# An antibody Fv against YfgJ, substitution by substitution

The starting design is an antibody Fv whose heavy chain (HC) and light chain (LC) sit mainly against loops of the YfgJ protein. The structures here are predicted, and the binding verdicts are computed from them rather than measured.

Target sequence: MEIQCPHCQQPVEVNATVARCEHCQQDITLEARCPDCHQPLQVLKACGAVDYFCQNGHGLISKKRVEFVPQ

Starting design: VH: DVQLQESGPGLVKPSQSLSLTCSVTGYSIDSGYMWNWIRQFPGNKLEWMGYIFKKEIRNYNPSLKNRVSITRDTSKNQFFLKLNSVTAEDTARYYCTRSDRKIMYWGQGTLVTVSA VL: DIVMTQSQKFMSTSVGDRVSITCKASQNIFNHVAWYQQKPGQSPKLLIYSASKRFTGVPDRFTGSGSGTDFTLTINNMKSEDLADYFCQQHFLGPWTFGAGTKLELK

Folding the sequences together gives this model.
């Protein structure tokens, strides 16, 4: 998904809870949120993979559906 | 297809603990689904009690948080309900279910009566 | 907790009728509603999820509609096998909550 960099306002493609803005060379921290209820997702890391889990009963959320919100 | 079957004592005395087993066939409980307990009171009211998920992640109905515990044994493909300090108001038919964000599959339910 | 209200506890109907069962949520839950059918001595069975999508094997005479706070389950061409209790359930936020149910009875 595309966001505006909180430092320089340029567009940045993000797909994780950390991204790097190539325009201003700063790291961006993001919160993963559920697309169904908009609440924070639990981030589950195992064996080089990352799962996103919604505790409100929406289950595992594919990375394509995750809402990444700058913190 | 997934199948769920509840088992356990049908009669429990007040102040004791209620313990139930859900035996699951056709699908592994160590999966990307939530494994729930739901109960139905006399008069048909339904109450979600909680779930267990992989990595021992649990979520409980706040109204029951201090009395309810859900655990699992993946080697037996079973998950369990424990409800402490029961009263007659805990008399209900108890269901185990599997859910994702859209769909829920239900067991047959087992009646538990709490009586002196 | 999100309260799901089914204002009709009982509904009298006849075979062939169109029946509408309503459910109101205490807050906006978008389309996160499921409908269940329960016959005597049986577990609840899923009919509709996401407010309007029929579960596999559910006859097309069952339709779900609504969004936000007001939801309806409609049975077109009522059959005797449709006599049951019907429950709505929200799956927007935990704890998941159910309506008190609506019982369909023959006139």
């Amino acid at each position: 998904m595309e966001i505006q960099c909180p430092h320089c306002q340029q567009p940045v493609e993000v797909n994780a809870t950390v991204a790097r803005c190539e325009h201003c060379q700063q790291d961006i921290t993001l919160e993963a949120r559920c697309p169904d209820c908009h609440q924070p997702l639990q981030v589950l890391k195992a064996c080089g993979a990352v799962d996103y889990f919604c505790q409100n009963g929406h289950g595992l959320i594919s990375k394509k559906r995750v809402e990444f919100v700058p913190q | 297809d997934v199948q769920l079957q509840e088992s356990g004592p049908g009669l429990v005395k007040p102040s004791q603990s209620l313990s139930l087993t859900c035996s699951v066939t056709g699908y592994s409980i160590d999966s990307g689904y939530m494994w729930n307990w739901i109960r139905q009171f006399p008069g048909n009211k339904l109450e979600w009690m909680g779930y267990i998920f992989k990595k021992e992640i649990r979520n409980y109905n706040p109204s029951l948080k201090n009395r309810v515990s859900i655990t699992r044994d993946t080697s037996k493909n079973q998950f369990f309900l424990k409800l402490n300090s029961v009263t007659a108001e805990d008399t209900a038919r108890y269901y185990c279910t599997r859910s994702d964000r859209k769909i829920m599959y239900w067991g047959q339910g087992t009646l538990v009566t709490v009586s002196a | 907790d999100i309260v799901m209200t089914q204002s009709q506890k009982f509904m009298s109907t006849s075979v062939g009728d169109r029946v509408s069962i309503t459910c109101k949520a205490s807050q906006n839950i978008f389309n996160h509603v499921a409908w269940y059918q329960q016959k005597p001595g049986q577990s609840p069975k899923l009919l509709i999820y996401s407010a309007s999508k029929r579960f596999t094997g559910v006859p097309d005479r069952f339709t779900g509609s609504g969004s936000g706070t007001d939801f309806t389950l409609t049975i077109n061409n009522m059959k005797s096998e449709d006599l049951a209790d019907y429950f709505c359930q929200q799956h927007f936020l935990g704890p998941w909550t159910f309506g008190a149910g609506t019982k369909l009875e023959l006139k």

Numbering is sequential along each chain and follows no antibody convention. HC Met34, Tyr51, Phe53 and Ile57 gather around target Phe53, on a strand. LC His32, Phe92 and Leu93 meet the target loop carrying Asp36 and Cys37. Both chains hydrogen-bond to the backbone of a second target loop, between Gln55 and His58. Each variant is made from, and compared with, the best design so far, called the working design.

## The heavy chain around target Phe53

The first variant changes HC Phe53 to Ser, removing a ring that lies against target Phe53 and Leu60. From what the model says, this likely diminishes binding greatly. No reliable pose emerges, but serine is plausibly too small and polar for this hydrophobic patch.

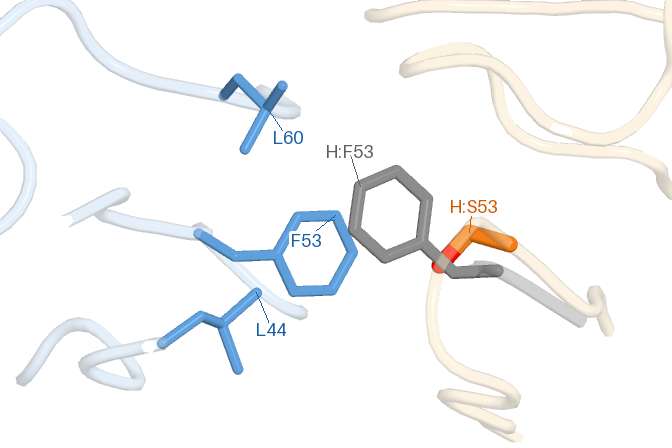
HC Phe53 to Ser, overlaid on the earlier pose, with the old side chain gray, the new one orange, and target Leu44, Phe53 and Leu60 blue. These views use one predicted model apiece and draw its polar contacts as dashes; the description keeps to bonds found in a majority of the models.

HC Met34 to Phe replaces a flexible side chain touching target Phe53 and Gly57. Relative to the starting design, this variant is predicted to bind better, and it becomes the working design. The ring keeps both contacts and adds target Gly59, perhaps because a flat face fits well against glycine backbone. Elsewhere, LC Phe30 meets target His38, while HC Lys54 loses its salt bridge to target Asp51 and HC Ile57 leaves target Leu44.

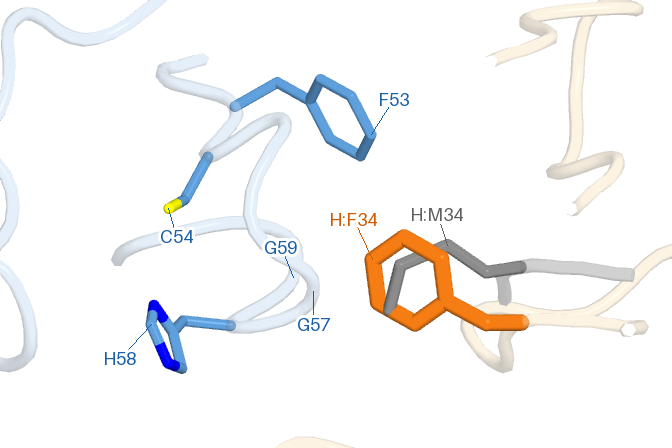
HC Met34 to Phe beside target Phe53, Gly57 and Gly59.

Next, HC Tyr51 to Phe accompanies HC Arg101 to Lys. The tyrosine touches target Phe53 and Gln55 and hydrogen-bonds to the latter's backbone. The arginine now pairs with target Asp36 and rests on His58, near the target's like-charged Arg65. Introduce both and the prediction is a steep decline in binding, with no dependable pose. Losing the tyrosine hydroxyl may matter, but the two effects cannot be separated.

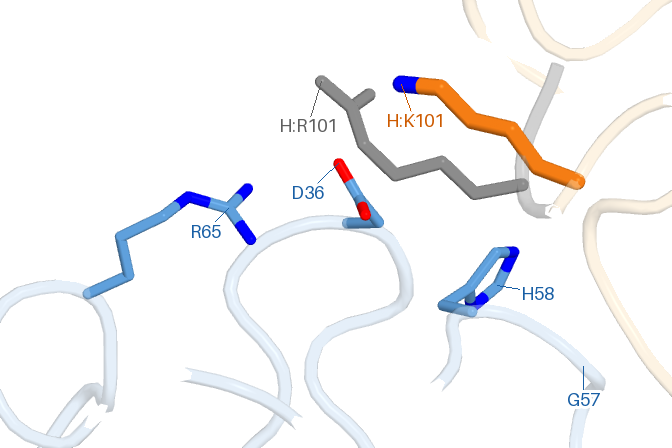
HC Arg101 to Lys near target Asp36, His58 and Arg65.

## Both chains along the target loops

LC His32 to Tyr and LC Trp96 to Tyr alter two backbone hydrogen-bond partners: the histidine holds target Asp36, and the tryptophan holds target Asn56 while covering Gly57. In the computed comparison, the pair weakens binding. Its placement is uncertain, though tyrosine may not reproduce the geometry of those bonds.

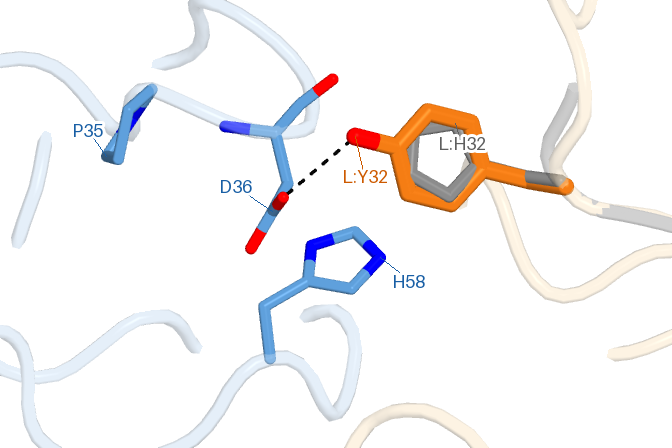
LC His32 to Tyr beside target Pro35, Asp36 and His58.

HC Tyr51 to Leu and LC His32 to Phe replace the side chains bonded to the backbone of target Gln55 and Asp36, respectively. The predicted outcome is a large loss of affinity, without a trustworthy pose. Neither new side chain can hydrogen-bond, which offers a possible explanation.

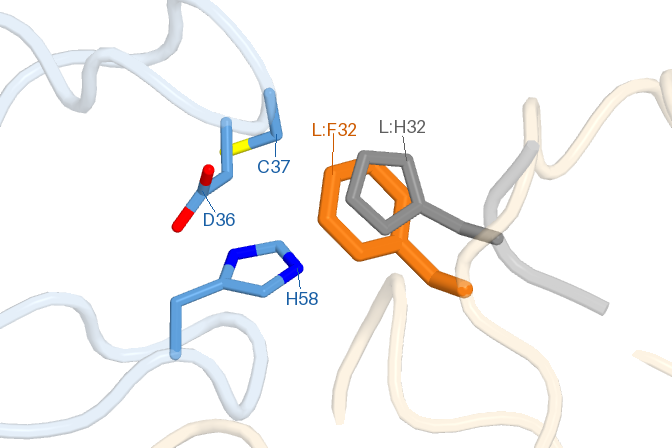
LC His32 to Phe beside target Asp36, Cys37 and His58.

LC Leu93 to Tyr enlarges a residue resting on target Cys37 and Gln39. The model suggests that this diminishes binding. Tyrosine keeps target Gln39 but trades Cys37 for Asn56, while HC Ile57 regains target Leu44. Leucine's fit against the cysteine may be worth more than these gains.

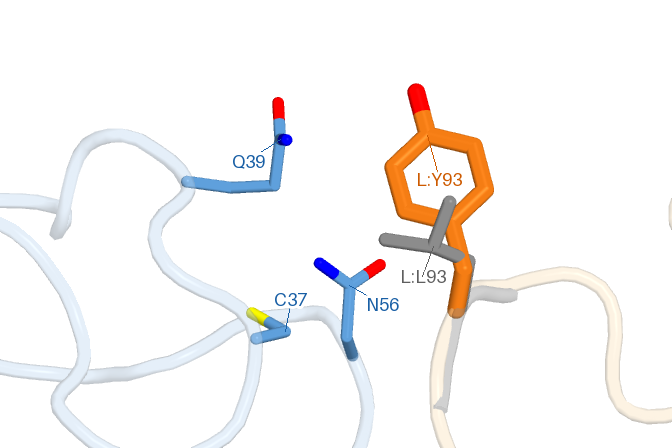
LC Leu93 to Tyr among target Cys37, Gln39 and Asn56.

HC Phe34 to Trp expands the ring that covers target Phe53, Gly57 and Gly59. Against the working design, it is expected to bind far worse. No convincing pose results, and the likeliest reading is that this space accommodates one ring but not two fused rings.

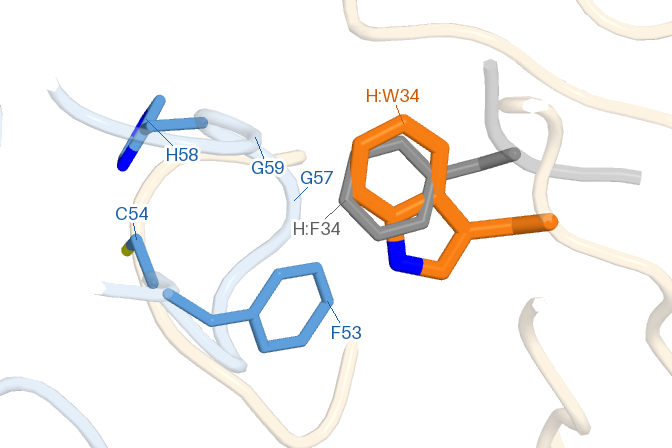
HC Phe34 to Trp beside target Phe53, Gly57 and Gly59.

## The second and third heavy-chain loops

One variant combines HC Phe53 to Gln, HC Arg101 to Ile and LC Leu93 to Ala. On the target, the old residues contact Phe53 and Leu60, Asp36 and His58, and Cys37 and Gln39, respectively. Make all three and predicted binding falls sharply. The pose is unresolved, and lost hydrophobic surface or the lost salt bridge could each contribute.

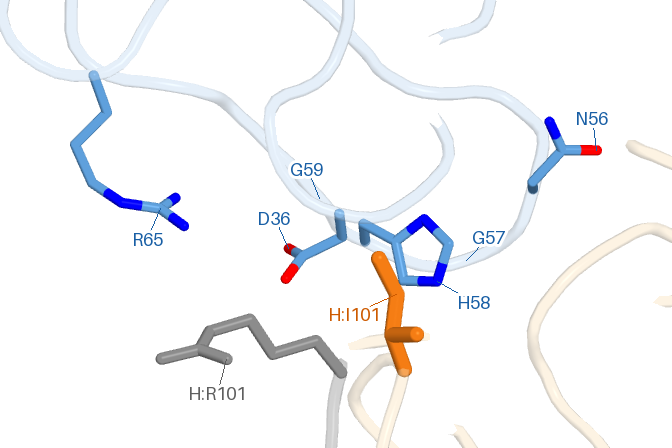
HC Arg101 to Ile, overlaid on the earlier pose, near target Asp36, His58 and Arg65.

HC Tyr51 to Val comes with HC Asp100 to Thr. The tyrosine engages target Phe53 and Gln55, whereas the aspartate only grazes target Gly57. The calculation predicts much weaker binding and gives no firm pose. All three variants lacking HC Tyr51 fare badly, which implicates it, although each carries another substitution.

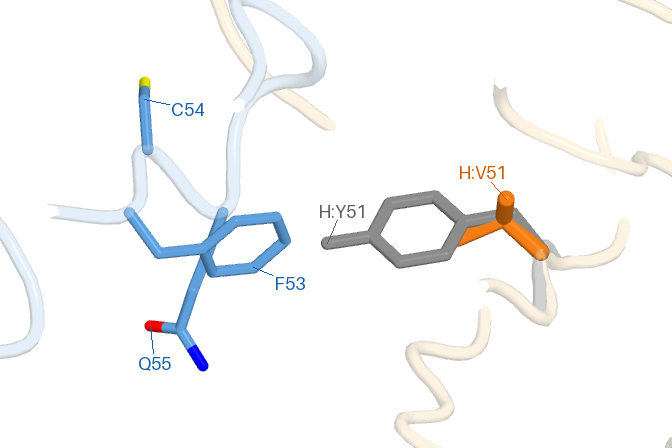
HC Tyr51 to Val, overlaid on the earlier pose, beside target Phe53, Cys54 and Gln55.

HC Phe53 to Met keeps a hydrophobic residue where the ring meets target Phe53 and Leu60. The predicted result is a large drop in affinity, again without a settled pose. Taken with the serine variant, this suggests that the patch needs the ring's shape as well as its hydrophobicity.

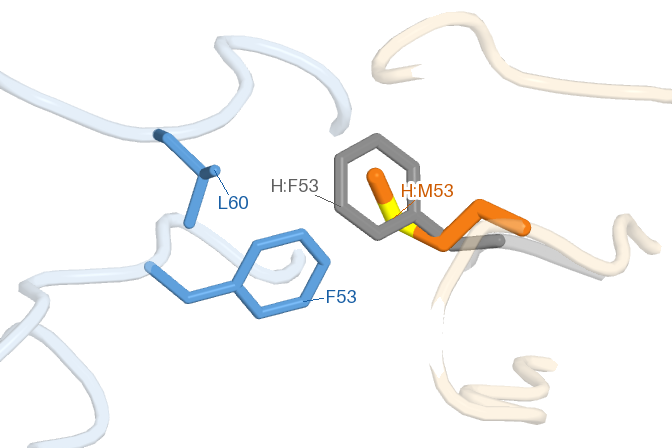
HC Phe53 to Met, overlaid on the earlier pose, beside target Phe53 and Leu60.

HC Phe53 to Arg, HC Asp100 to Trp and LC Phe92 to Asn change that same ring, a glancing contact with target Gly57, and a ring on target Cys37. According to the model, binding likely diminishes greatly. The variant cannot be placed reliably; putting a charge against the hydrophobic patch is one of several possible causes.

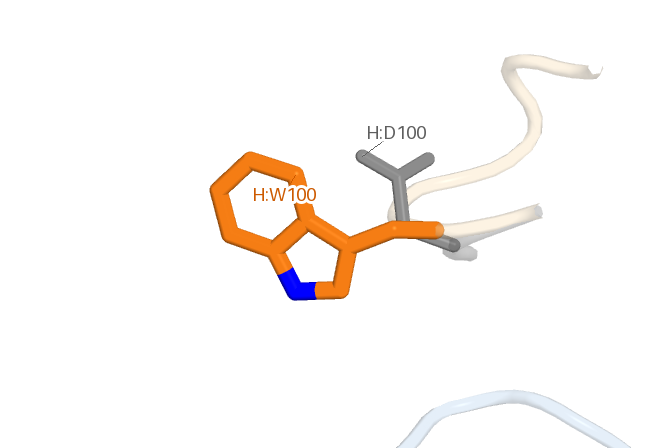
HC Asp100 to Trp, overlaid on the earlier pose, with no target residue near enough to draw.

## Around target Gln55 to Leu60

HC Gly32 to Glu and LC Gly94 to Leu add side chains where there were none. The first glycine has no persistent contact, and the second bonds through its backbone to target Asn56. Relative to the working design, the pair is predicted to improve binding, and both are carried forward. The glutamate lies against target Leu60, and the leucine keeps the backbone bond while covering target Gln55 and Asn56. Added packing from either may outweigh the loss of HC Asn59's bond to target Gln55.

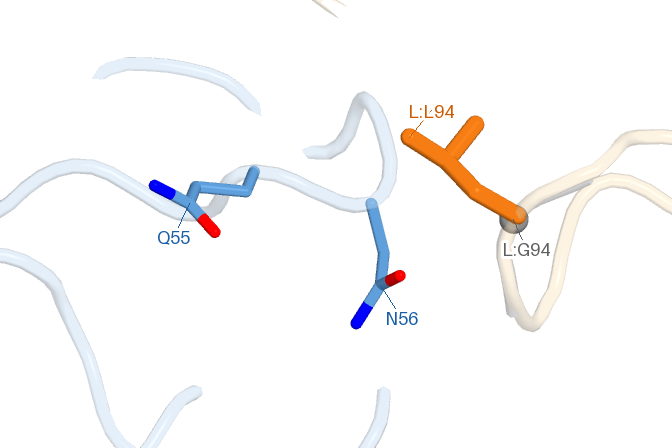
LC Gly94 to Leu beside target Gln55 and Asn56.

HC Lys102 to Arg changes a residue with no stable partner, and LC His91 to Ile changes one whose backbone bonds to target His58. Introduce the two and modelled binding declines. The arginine finds no partner either and the backbone bond survives, so the contacts leave this result unexplained.

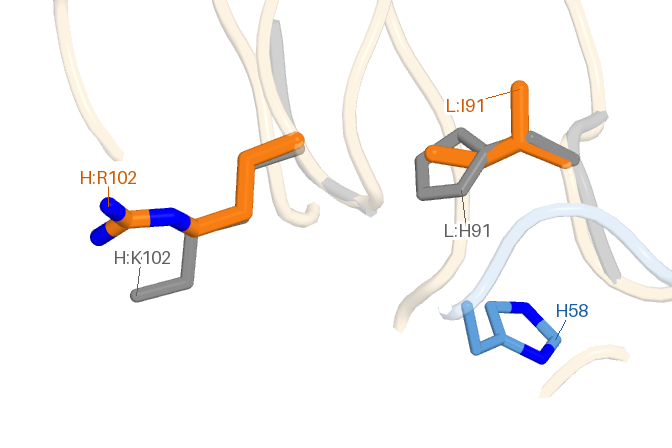
LC His91 to Ile and HC Lys102 to Arg, with target His58.

HC Phe34 to Asp, HC Phe53 to Met and HC Lys54 to Phe replace two rings on target Phe53 and a lysine that just brushes target Leu60. Together they are computed to weaken binding severely, leaving no credible pose. The methionine was already unfavorable alone, and burying an aspartate may add to the cost.

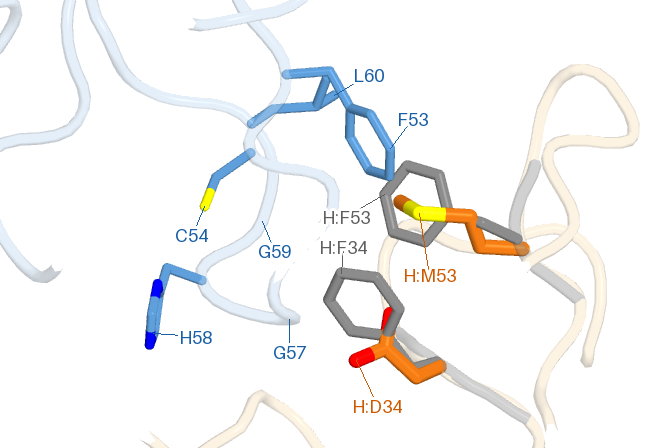
HC Phe34 to Asp and HC Phe53 to Met, overlaid on the earlier pose, near target Phe53, Gly57, Gly59 and Leu60.

Another variant joins HC Ser99 to Lys, HC Arg101 to Gly and LC His91 to Ile. The serine has no lasting contact, the arginine bridges to target Asp36 beside His58 and Arg65, and the histidine's backbone bonds to target His58. The predicted outcome is a gain of affinity, and all three enter the working design.

HC Lys99 now bonds to the backbone of target Gly57, which HC Gly101 merely skims, and HC Lys102 takes over the salt bridge to target Asp36. LC Ile91 keeps its backbone bond to target His58, and LC Phe92 adds another. The new bonds and reduced repulsion from target Arg65 may explain the gain, but no single substitution can claim it.

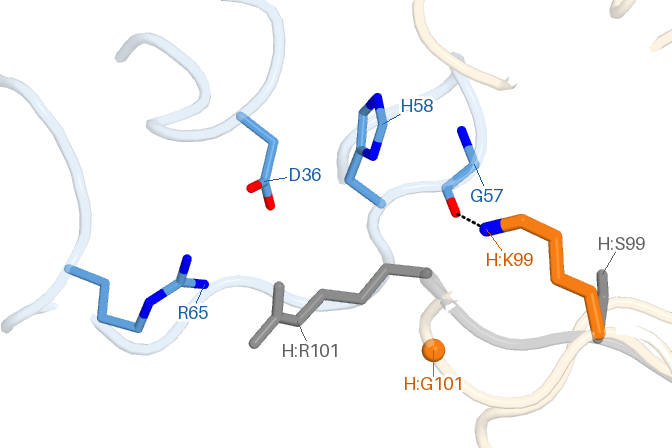
HC Arg101 to Gly and HC Ser99 to Lys near target Asp36, Gly57, His58 and Arg65.

## Around target Asp36 to His38

HC Lys55 to Pro, LC Phe30 to Gly and LC Phe92 to Leu come together. The lysine has no regular partner, while the rings touch target His38 and Cys37, respectively. From the model, the set likely has little effect on binding, and it is not kept. LC Leu92 preserves the packing and the backbone bond to target His58. The target His38 contact disappears, as does HC Tyr51's packing on target Phe53, suggesting that these losses are minor or offset here.

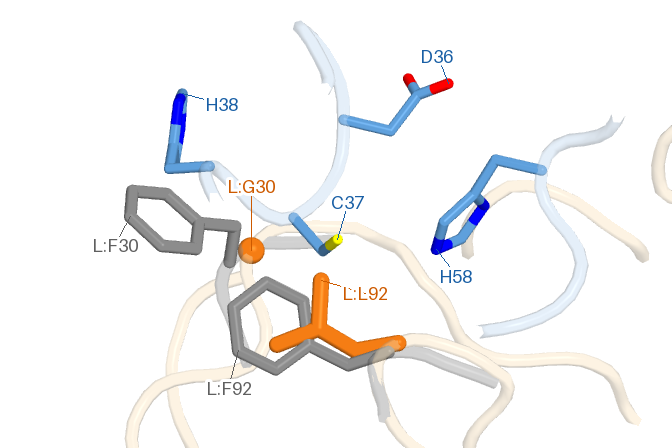
LC Phe92 to Leu and LC Phe30 to Gly near target Cys37, His38 and His58.

HC Lys102 to Arg now appears alone, at a position paired with target Asp36. It is expected to bind about as well as the working design, which retains lysine. The salt bridge persists, although the hydrogen bonds from LC His32 to target Asp36 and LC Ile91 to target His58 drop out. Either positive side chain seems to serve in this setting.

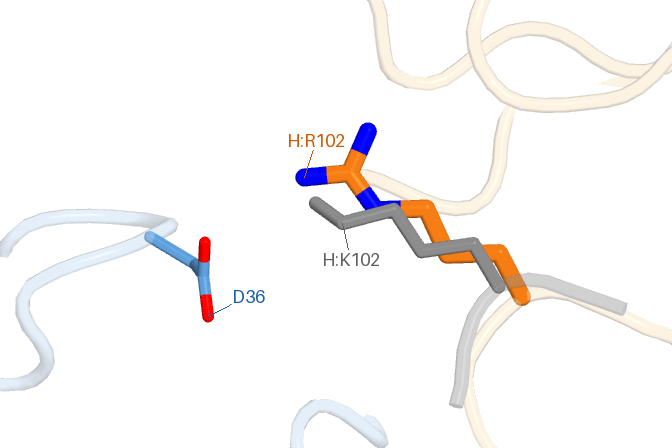
HC Lys102 to Arg beside target Asp36.

LC Phe92 to His alters the residue that rests on target Cys37 and bonds through its backbone to target His58. Make this substitution and predicted binding hardly shifts, so phenylalanine stays. Both contacts remain, LC Leu93 reaches target Asn56, and LC His32 loses its bond to target Asp36. The position may be tolerant because its hydrogen bond needs no particular side chain.

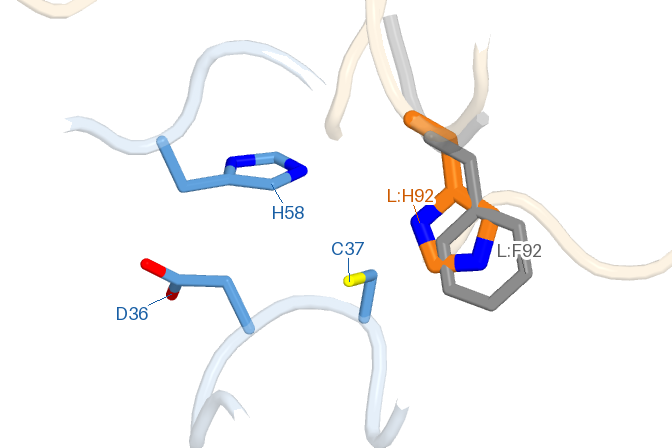
LC Phe92 to His beside target Asp36, Cys37 and His58.

## The whole interface

The best design overall carries HC Gly32 to Glu, Met34 to Phe, Ser99 to Lys and Arg101 to Gly, with LC His91 to Ile and Gly94 to Leu. It is predicted to bind far better than the start, with moderate confidence in the modelled interface.

Final design: VH: DVQLQESGPGLVKPSQSLSLTCSVTGYSIDSEYFWNWIRQFPGNKLEWMGYIFKKEIRNYNPSLKNRVSITRDTSKNQFFLKLNSVTAEDTARYYCTRKDGKIMYWGQGTLVTVSA VL: DIVMTQSQKFMSTSVGDRVSITCKASQNIFNHVAWYQQKPGQSPKLLIYSASKRFTGVPDRFTGSGSGTDFTLTINNMKSEDLADYFCQQIFLLPWTFGAGTKLELK

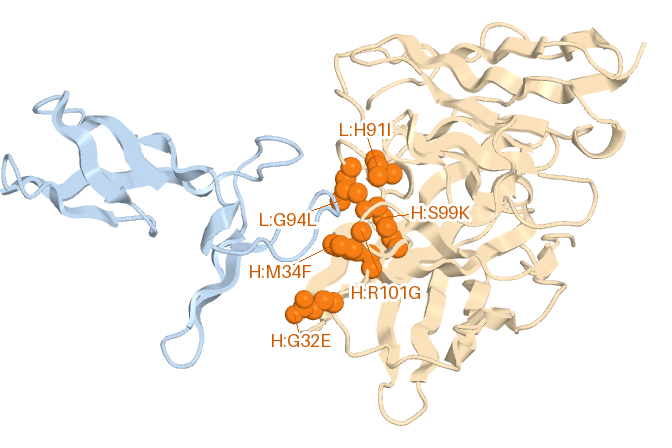
The final complex, with the target pale blue, the binder pale orange, and side chains that differ from the start as orange spheres.

The predictions favor well-fitted aromatic rings around target Phe53. Single substitutions support phenylalanine at HC 34 and HC 53, and also leucine at LC 93 against target Cys37. Combined substitutions suggest keeping HC Tyr51, LC His32 and LC Trp96, whose side chains hydrogen-bond to the target's backbone.

Also favored, though only as groups, are extra packing from HC Glu32 and LC Leu94, and the combination of HC Lys99, HC Gly101 and LC Ile91, with a positive residue at HC 102 facing target Asp36. LC 92 appears to allow some variety. The predictions argue against tryptophan at HC 34, tyrosine at LC 93, non-aromatic residues at HC 53, and removing the polar groups that hold the target's loop backbone.